The binder covered a mostly helical patch on an AMP-dependent synthetase/ligase domain-containing protein from Nitrobacteraceae. One helix offered a proline and a phenylalanine to pack against, while a neighbouring stretch presented polar side chains.

Target sequence: MSAPEQLTDLANMVRERAKTRGDAIAYEFEGRQTSFSEFDIKTNRVANALIAMGIKPGERIAYLGKNSDFYFELLMGAMKAKVVMAPVNWRLAGPEIAFIVSDCKAPVLFVGPEFITQVRNIKSQLPDVRTVITTEGGAPEWQDFMAWRDAANASDPKDPDQPEGHRDPALYVGHHGQRSKARSATILTWPKPP

Starting nanobody, numbered sequentially rather than by an antibody scheme: QVQLVESGGGLVQPGGSLRLSCAASRSLSIFAYIGWYRQAPGKERESVASHMPGRSPNYADSVKGRFTISRDNAKNTVYLQMNSLKPEDTAVYYCTTYSKSEKSVSWGQGTQVTVSS

Folding the sequences together gives this model.
Amino acid sequence: MSAPEQLTDLANMVRERAKTRGDAIAYEFEGRQTSFSEFDIKTNRVANALIAMGIKPGERIAYLGKNSDFYFELLMGAMKAKVVMAPVNWRLAGPEIAFIVSDCKAPVLFVGPEFITQVRNIKSQLPDVRTVITTEGGAPEWQDFMAWRDAANASDPKDPDQPEGHRDPALYVGHHGQRSKARSATILTWPKPP
Amino acid sequence: QVQLVESGGGLVQPGGSLRLSCAASRSLSIFAYIGWYRQAPGKERESVASHMPGRSPNYADSVKGRFTISRDNAKNTVYLQMNSLKPEDTAVYYCTTYSKSEKSVSWGQGTQVTVSS
């Protein structure tokens, strides 16, 4: 099974967990806890934000940053939009980063806070990149991840569109979630690429 | 190990021209990326011009229309033609290359360009 297929299966697993034990903690990163319900909603917003930018299925986006909860949101959201995320090794020198980003033709580059200056210094060498998005602010000339994500629709792009925040009380059914608080560790071990 | 040696820097008046050369110790055909960076005193190193095979050259906005990157494959040499030079172009200019097969970036030692009255 290729890595894209494994990630598709993981997206469906997150959707299922959001229905059956949505209040359970899916992962924790640096003291921030994210439930399955929250992760499902946030990744729907990421997917819809990517689609709204006109990024088509099979196209690539690039990520230059360290692992974080924002990385997981982006990875899963890209998978829901059928967009390929290309993580770029942040230890690489500028010429190699410029080549990799250009070779994959990524129209969007997501940048961790540690790498803002490096991207500024090579930006002219990234002709395909239309938009730079910082994961944790720090660059007033570029968009911020949370603001960009949160402006988008929370509906699942797989399903017919549903009004955000609208609920029919008769259709709202609580999940019989597992009481286990075991844990965030379950999702932090994503499959490695082949 | 790829070695890169720059030459052609110097002192020039505003409006003048210089041609920088970068002699490579290997065939230019092995490089997926060939470029020029510069670093002014107290500033960070920034990309100036680049060429990736199969694509058009890329230039920083500050030099577009004034600078031209080119190559001579027979001499294993990369060039940067710099026209209409301005005092803000004063910097050390570095040649750089990336070999995809070797997964390695190489840098030259740099050549000083000074644009002053």

All structures and effects on binding were computed from predicted interfaces, and none was measured.

## Mutant 1: Y33F

Y33F removed the hydroxyl from the binder's Tyr33, a CDR1 residue resting on target Pro95. Owing to this substitution, the predicted complex weakened. The mutant could not be placed reliably, so its contacts could not explain why the hydroxyl mattered.

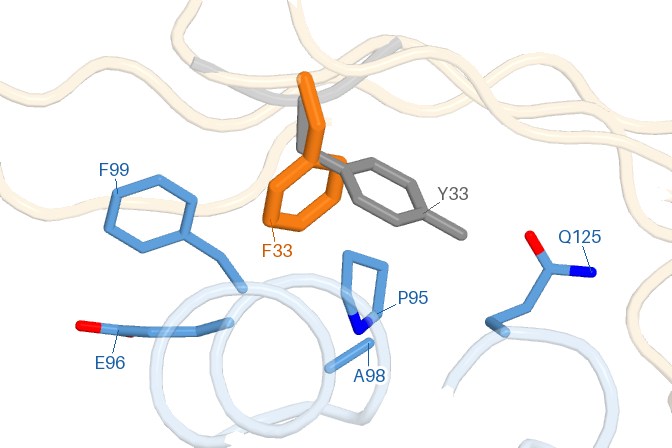
Y33F laid onto the earlier pose, with the old side chain gray, the new one orange, and target residues including Pro95 and Gln125 blue. Only one of the repeated predictions is pictured each time, with dashes for its possible hydrogen bonds; the discussion ignores those that don't recur across predictions.

## Mutant 2: A32F

A32F put an aromatic ring on CDR1's Ala32, which lay against target Phe99. The change sharply decreased the binder's predicted affinity. No trustworthy pose emerged; perhaps a space suited to a methyl group could not take a ring.

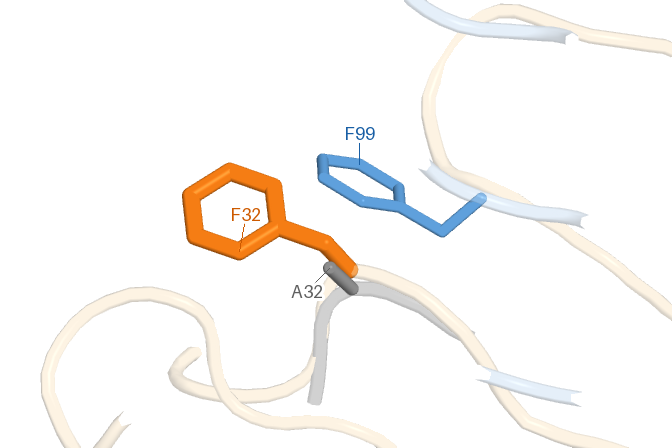
A32F beside target Phe99.

## Mutant 3: R55Q

R55Q replaced CDR2's Arg55 with a neutral amide. On the target, the arginine had hydrogen-bonded to the Ser102 backbone and formed a salt bridge with Asp128, close to the like-charged Lys105. The binder bearing R55Q was predicted to fall far short of the incumbent, still the starting design. Its placement was uncertain, but glutamine may have surrendered arginine's interactions without supplying anything in return.

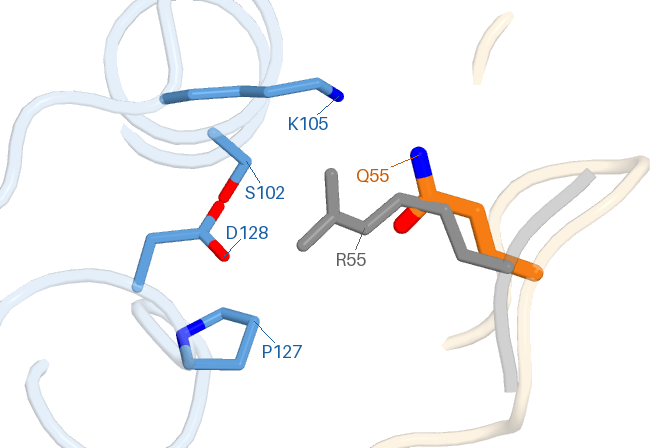
R55Q laid onto the earlier pose, near target Ser102, Lys105 and Asp128.

## Mutant 4: R55L and Y98F

R55L exchanged the same salt-bridging arginine for leucine, while Y98F removed the hydroxyl from CDR3's Tyr98, which hydrogen-bonded to target Glu96 and leaned on both it and Phe99. According to the model, the pair left binding about the same, and neither was kept.

The binder's Leu55 found no stable partner, and its Phe98 retained the packing without the hydrogen bond. Framework Glu44 and Ser47 lost hydrogen bonds in the target's Asn121 and Ser124 region. Gains and losses may have cancelled.

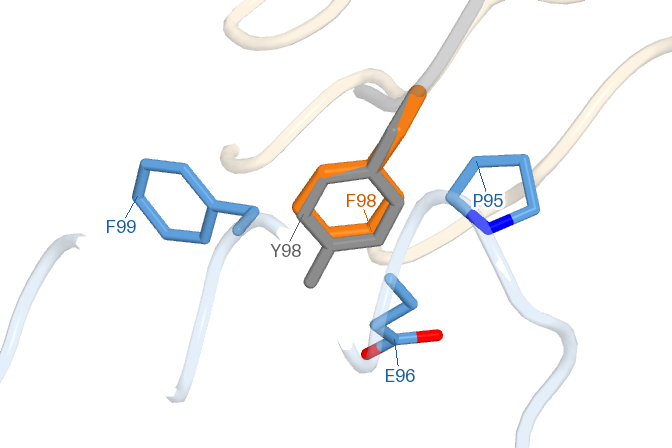
Y98F among target Pro95, Glu96 and Phe99.

## Mutant 5: Y33L

Y33L swapped the binder's aromatic ring over target Pro95 for a branched aliphatic side chain. The modelled complex weakened greatly as a result. There was no dependable pose, but hydrophobicity alone seemed insufficient to replace tyrosine.

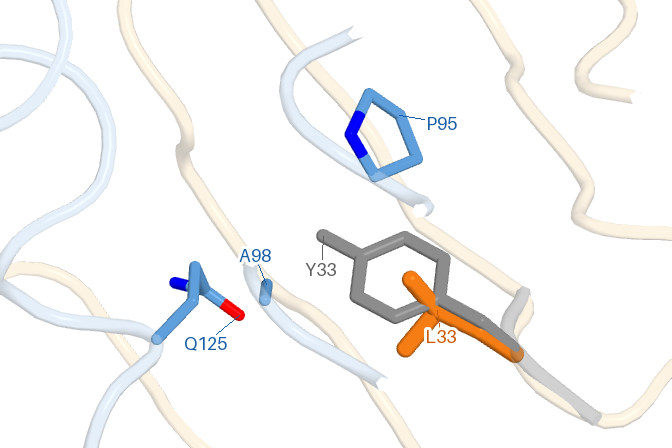
Y33L laid onto the earlier pose, with target Pro95, Ala98 and Gln125.

## Mutant 6: V105I

V105I added a carbon to CDR3's Val105, which nestled against target Ala93 and Pro95. This change greatly decreased predicted affinity. The binder's position was left unresolved, though so large a penalty for one carbon suggested a tight fit.

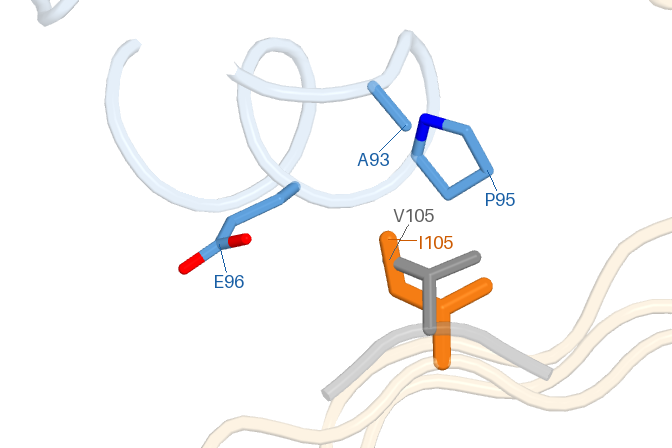
V105I near target Ala93, Pro95 and Glu96.

## Mutant 7: R55N

R55N put a short amide in place of the binder arginine that reached target Ser102 and Asp128. In the prediction, this mutant underperformed the incumbent by a wide margin. It had no convincing pose; like glutamine, asparagine probably failed to compensate for the lost interactions.

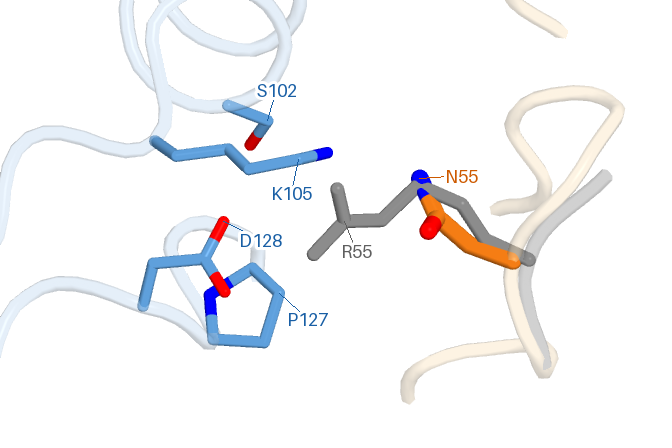
R55N laid onto the earlier pose, with target Ser102, Pro127 and Asp128.

## Mutant 8: Y59N and Y98F

Y59N shortened CDR2's Tyr59, which only grazed target Ser124 and Gln125, and Y98F again removed the hydroxyl bonded to target Glu96. According to the model, the pair increased binding, and this mutant became the incumbent.

The binder's Asn59 made a backbone hydrogen bond with target Ser124, while its Phe98 stayed against target Glu96 and Phe99. Framework Glu46 and Ser47 gained packing on target Asn121 and Ile122, respectively, although the hydrogen bonds lost in mutant 4 disappeared again. The binder may have settled differently, and this comparison alone could credit neither substitution.

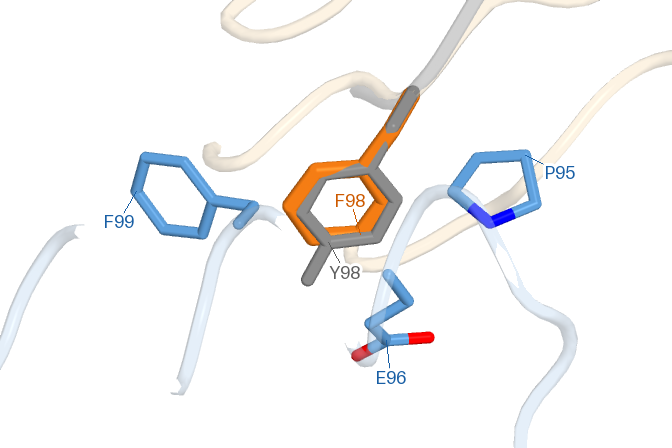
Y98F with target Pro95, Glu96 and Phe99.

## Mutant 9: N58A

N58A trimmed CDR2's Asn58, which lay against target Ser124 and Gln125. Owing to this substitution, the predicted complex strengthened, and it was carried forward. Alanine merely brushed those residues, and binder Ser47 lost its packing on target Ile122. The contacts did not explain the gain, though removing a poorly satisfied amide might have helped.

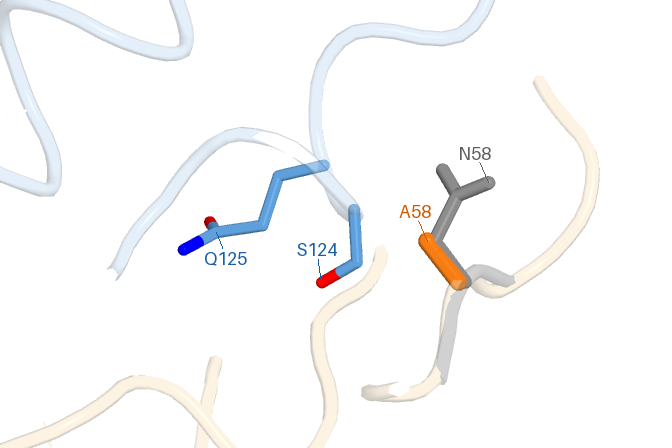
N58A near target Ser124 and Gln125, with the old binder laid onto the new pose.

## Mutant 10: A32V and S50T

A32V enlarged the binder's alanine beside target Phe99, and S50T added a methyl to CDR2's Ser50, which touched target Gln125. Together they decreased predicted affinity and were dropped. Both new residues kept the same partners, so the cause was unclear, although branching might have crowded either site.

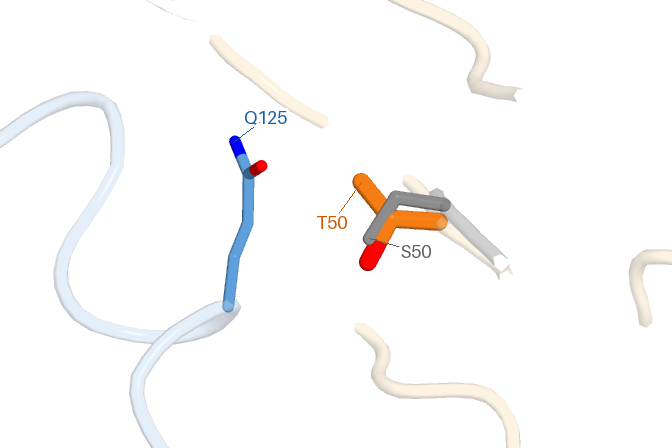
S50T beside target Gln125.

## Mutant 11: K103Q

K103Q neutralized CDR3's Lys103, which scarcely reached target Glu96. The binder bearing it was predicted to perform like the incumbent, which stayed. Glutamine's contact was equally marginal, suggesting that this charge contributed little.

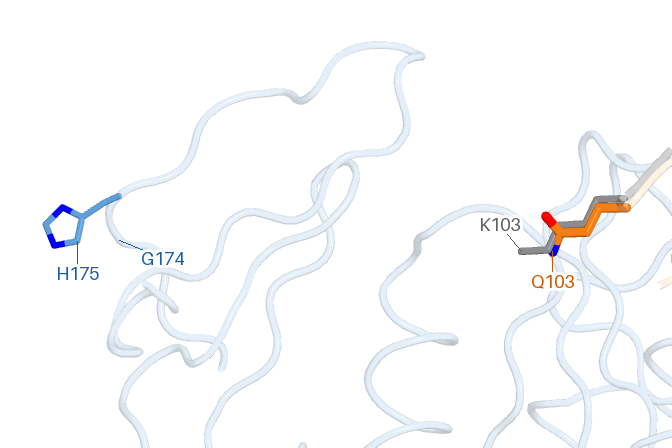
K103Q with target Gly174 and His175.

## Mutant 12: K100R and K103R

K100R and K103R kept the positive charges of CDR3's Lys100, lying against target Phe99, and Lys103, skimming target Glu96. According to the model, the pair left binding essentially unaffected, and it was not retained. Binder Arg100 still rested on target Phe99, while binder Arg103 had no lasting contact. Either long side chain could apparently cover the ring.

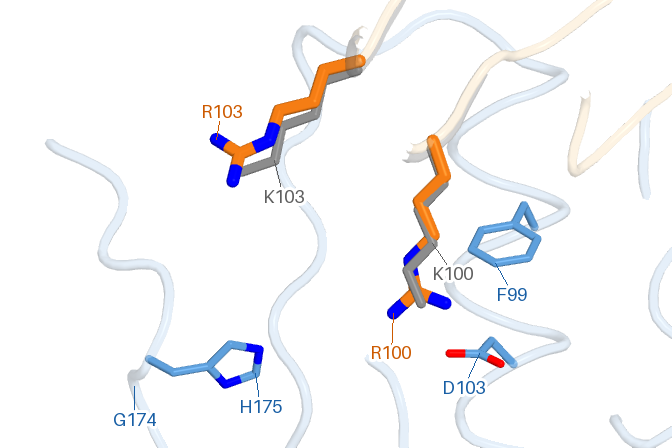
K100R and K103R with target Phe99, Asp103, Gly174 and His175.

## Mutant 13: F98Y

F98Y restored the hydroxyl to the binder's Phe98, which sat against target Glu96 and Phe99. With this reversion, the predicted complex weakened, so phenylalanine stayed.

Tyrosine kept the packing and recovered its hydrogen bond to target Glu96, but that bond perhaps failed to repay the cost of stripping water from the polar groups. This isolated a preference for phenylalanine in the incumbent, while leaving the contribution of Y59N unknown.

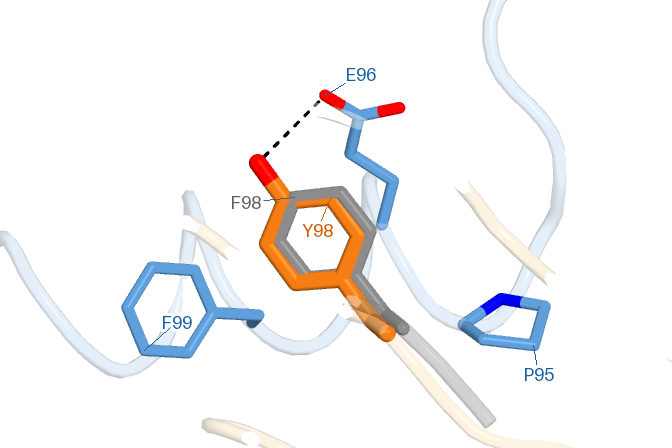
F98Y among target Pro95, Glu96 and Phe99.

## Mutant 14: Y33T

Y33T shortened the binder's Tyr33, which by now contacted target Pro95 and Gln125 and hydrogen-bonded to the latter. The change cut predicted affinity steeply. No reliable pose remained, but the substitutions here together suggested a need for both the ring and the hydroxyl at its tip. Phenylalanine, which kept the ring, had cost least.

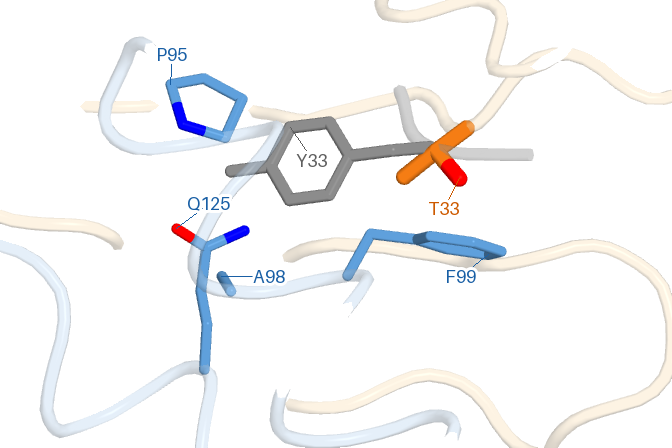
Y33T near target Pro95, Ala98, Phe99 and Gln125.

## Mutant 15: S50T

S50T, this time alone, branched the binder's serine beside target Gln125. The mutant underperformed the incumbent in the prediction. Threonine kept the packing and even added a hydrogen bond to that glutamine, so the contacts gave no explanation. S50T could have accounted for the loss in mutant 10, leaving the effect of A32V unresolved.

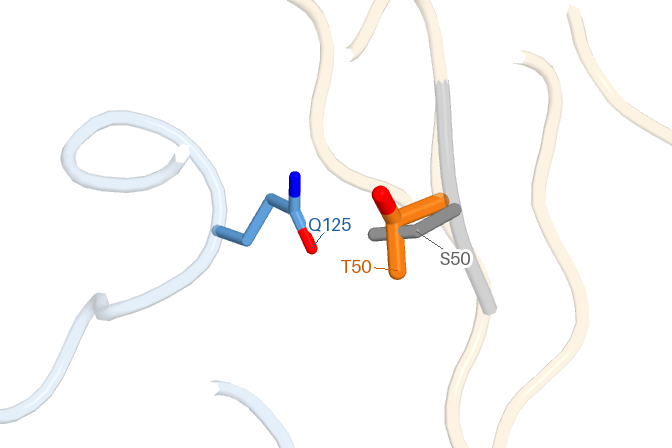
S50T next to target Gln125.

## Mutant 16: R55L

R55L alone replaced the binder's Arg55, still engaged with target Ser102 and Asp128 and close to target Lys105. According to the model, it increased binding, and the mutant became the incumbent.

Leucine now lay against target Pro127. Binder Tyr33 shifted its packing from target Gln125 to Ala98, binder Met52 reached target Gln125, and binder Ser47 gained a backbone hydrogen bond to target Asn121.

Relief of charge repulsion was unlikely to be the whole story, since the amides had also removed the charge. Nonpolar contact with proline probably helped. Leucine had lacked that contact in mutant 4, so its benefit may have depended on the nearby N58A and Y59N.

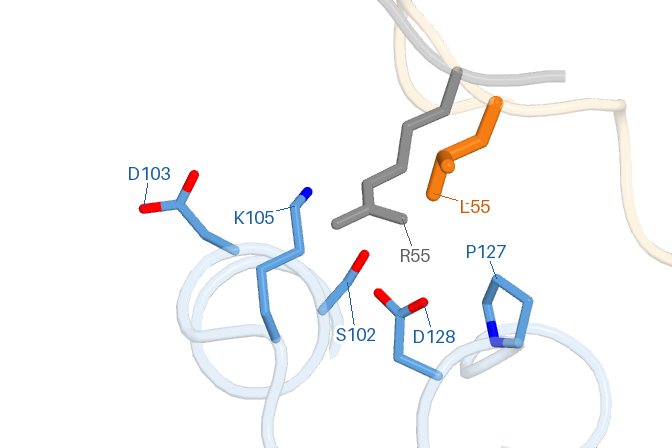
R55L among target Ser102, Lys105, Pro127 and Asp128.

## The resulting design and the target's preferences

The best design carried R55L, N58A, Y59N and Y98F, and was predicted to bind far better than the starting nanobody, with a confidently modelled interface.

Final sequence: QVQLVESGGGLVQPGGSLRLSCAASRSLSIFAYIGWYRQAPGKERESVASHMPGLSPANADSVKGRFTISRDNAKNTVYLQMNSLKPEDTAVYYCTTFSKSEKSVSWGQGTQVTVSS

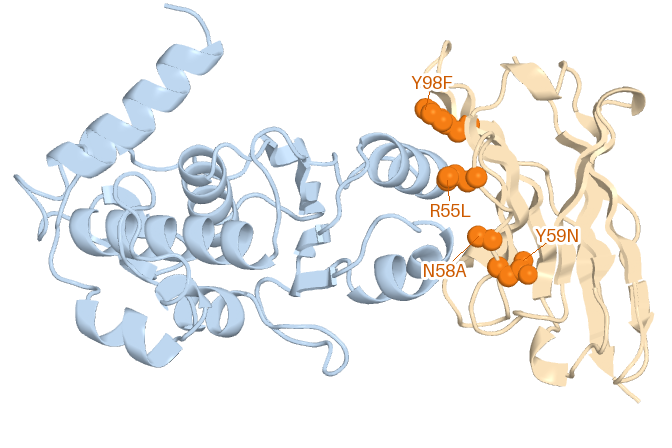
The whole final complex, with the target pale blue, the binder pale orange and the side chains that differ from the start as orange spheres.

The predictions favored close packing around target Pro95, supplied by the binder's Tyr33, Tyr37, Thr96, Val105 and Trp107, and around target Phe99, supplied by its Ala32, Met52, Phe98 and Lys100. Target Gln125 anchored the polar side through hydrogen bonds with binder Tyr33, Ser47 and Ser50, supported by backbone bonds from binder Ser47 and Asn59 to target Asn121 and Ser124.

On the binder, they favored tyrosine at 33, phenylalanine at 98, small residues at 32, 50 and 58, valine at 105 and, with Ala58 and Asn59 present, leucine at 55. Positions 100 and 103 tolerated the substitutions tried. The predictions argued against replacing Tyr33, placing a ring at 32 or an amide at 55, and adding even one carbon at 50 or 105.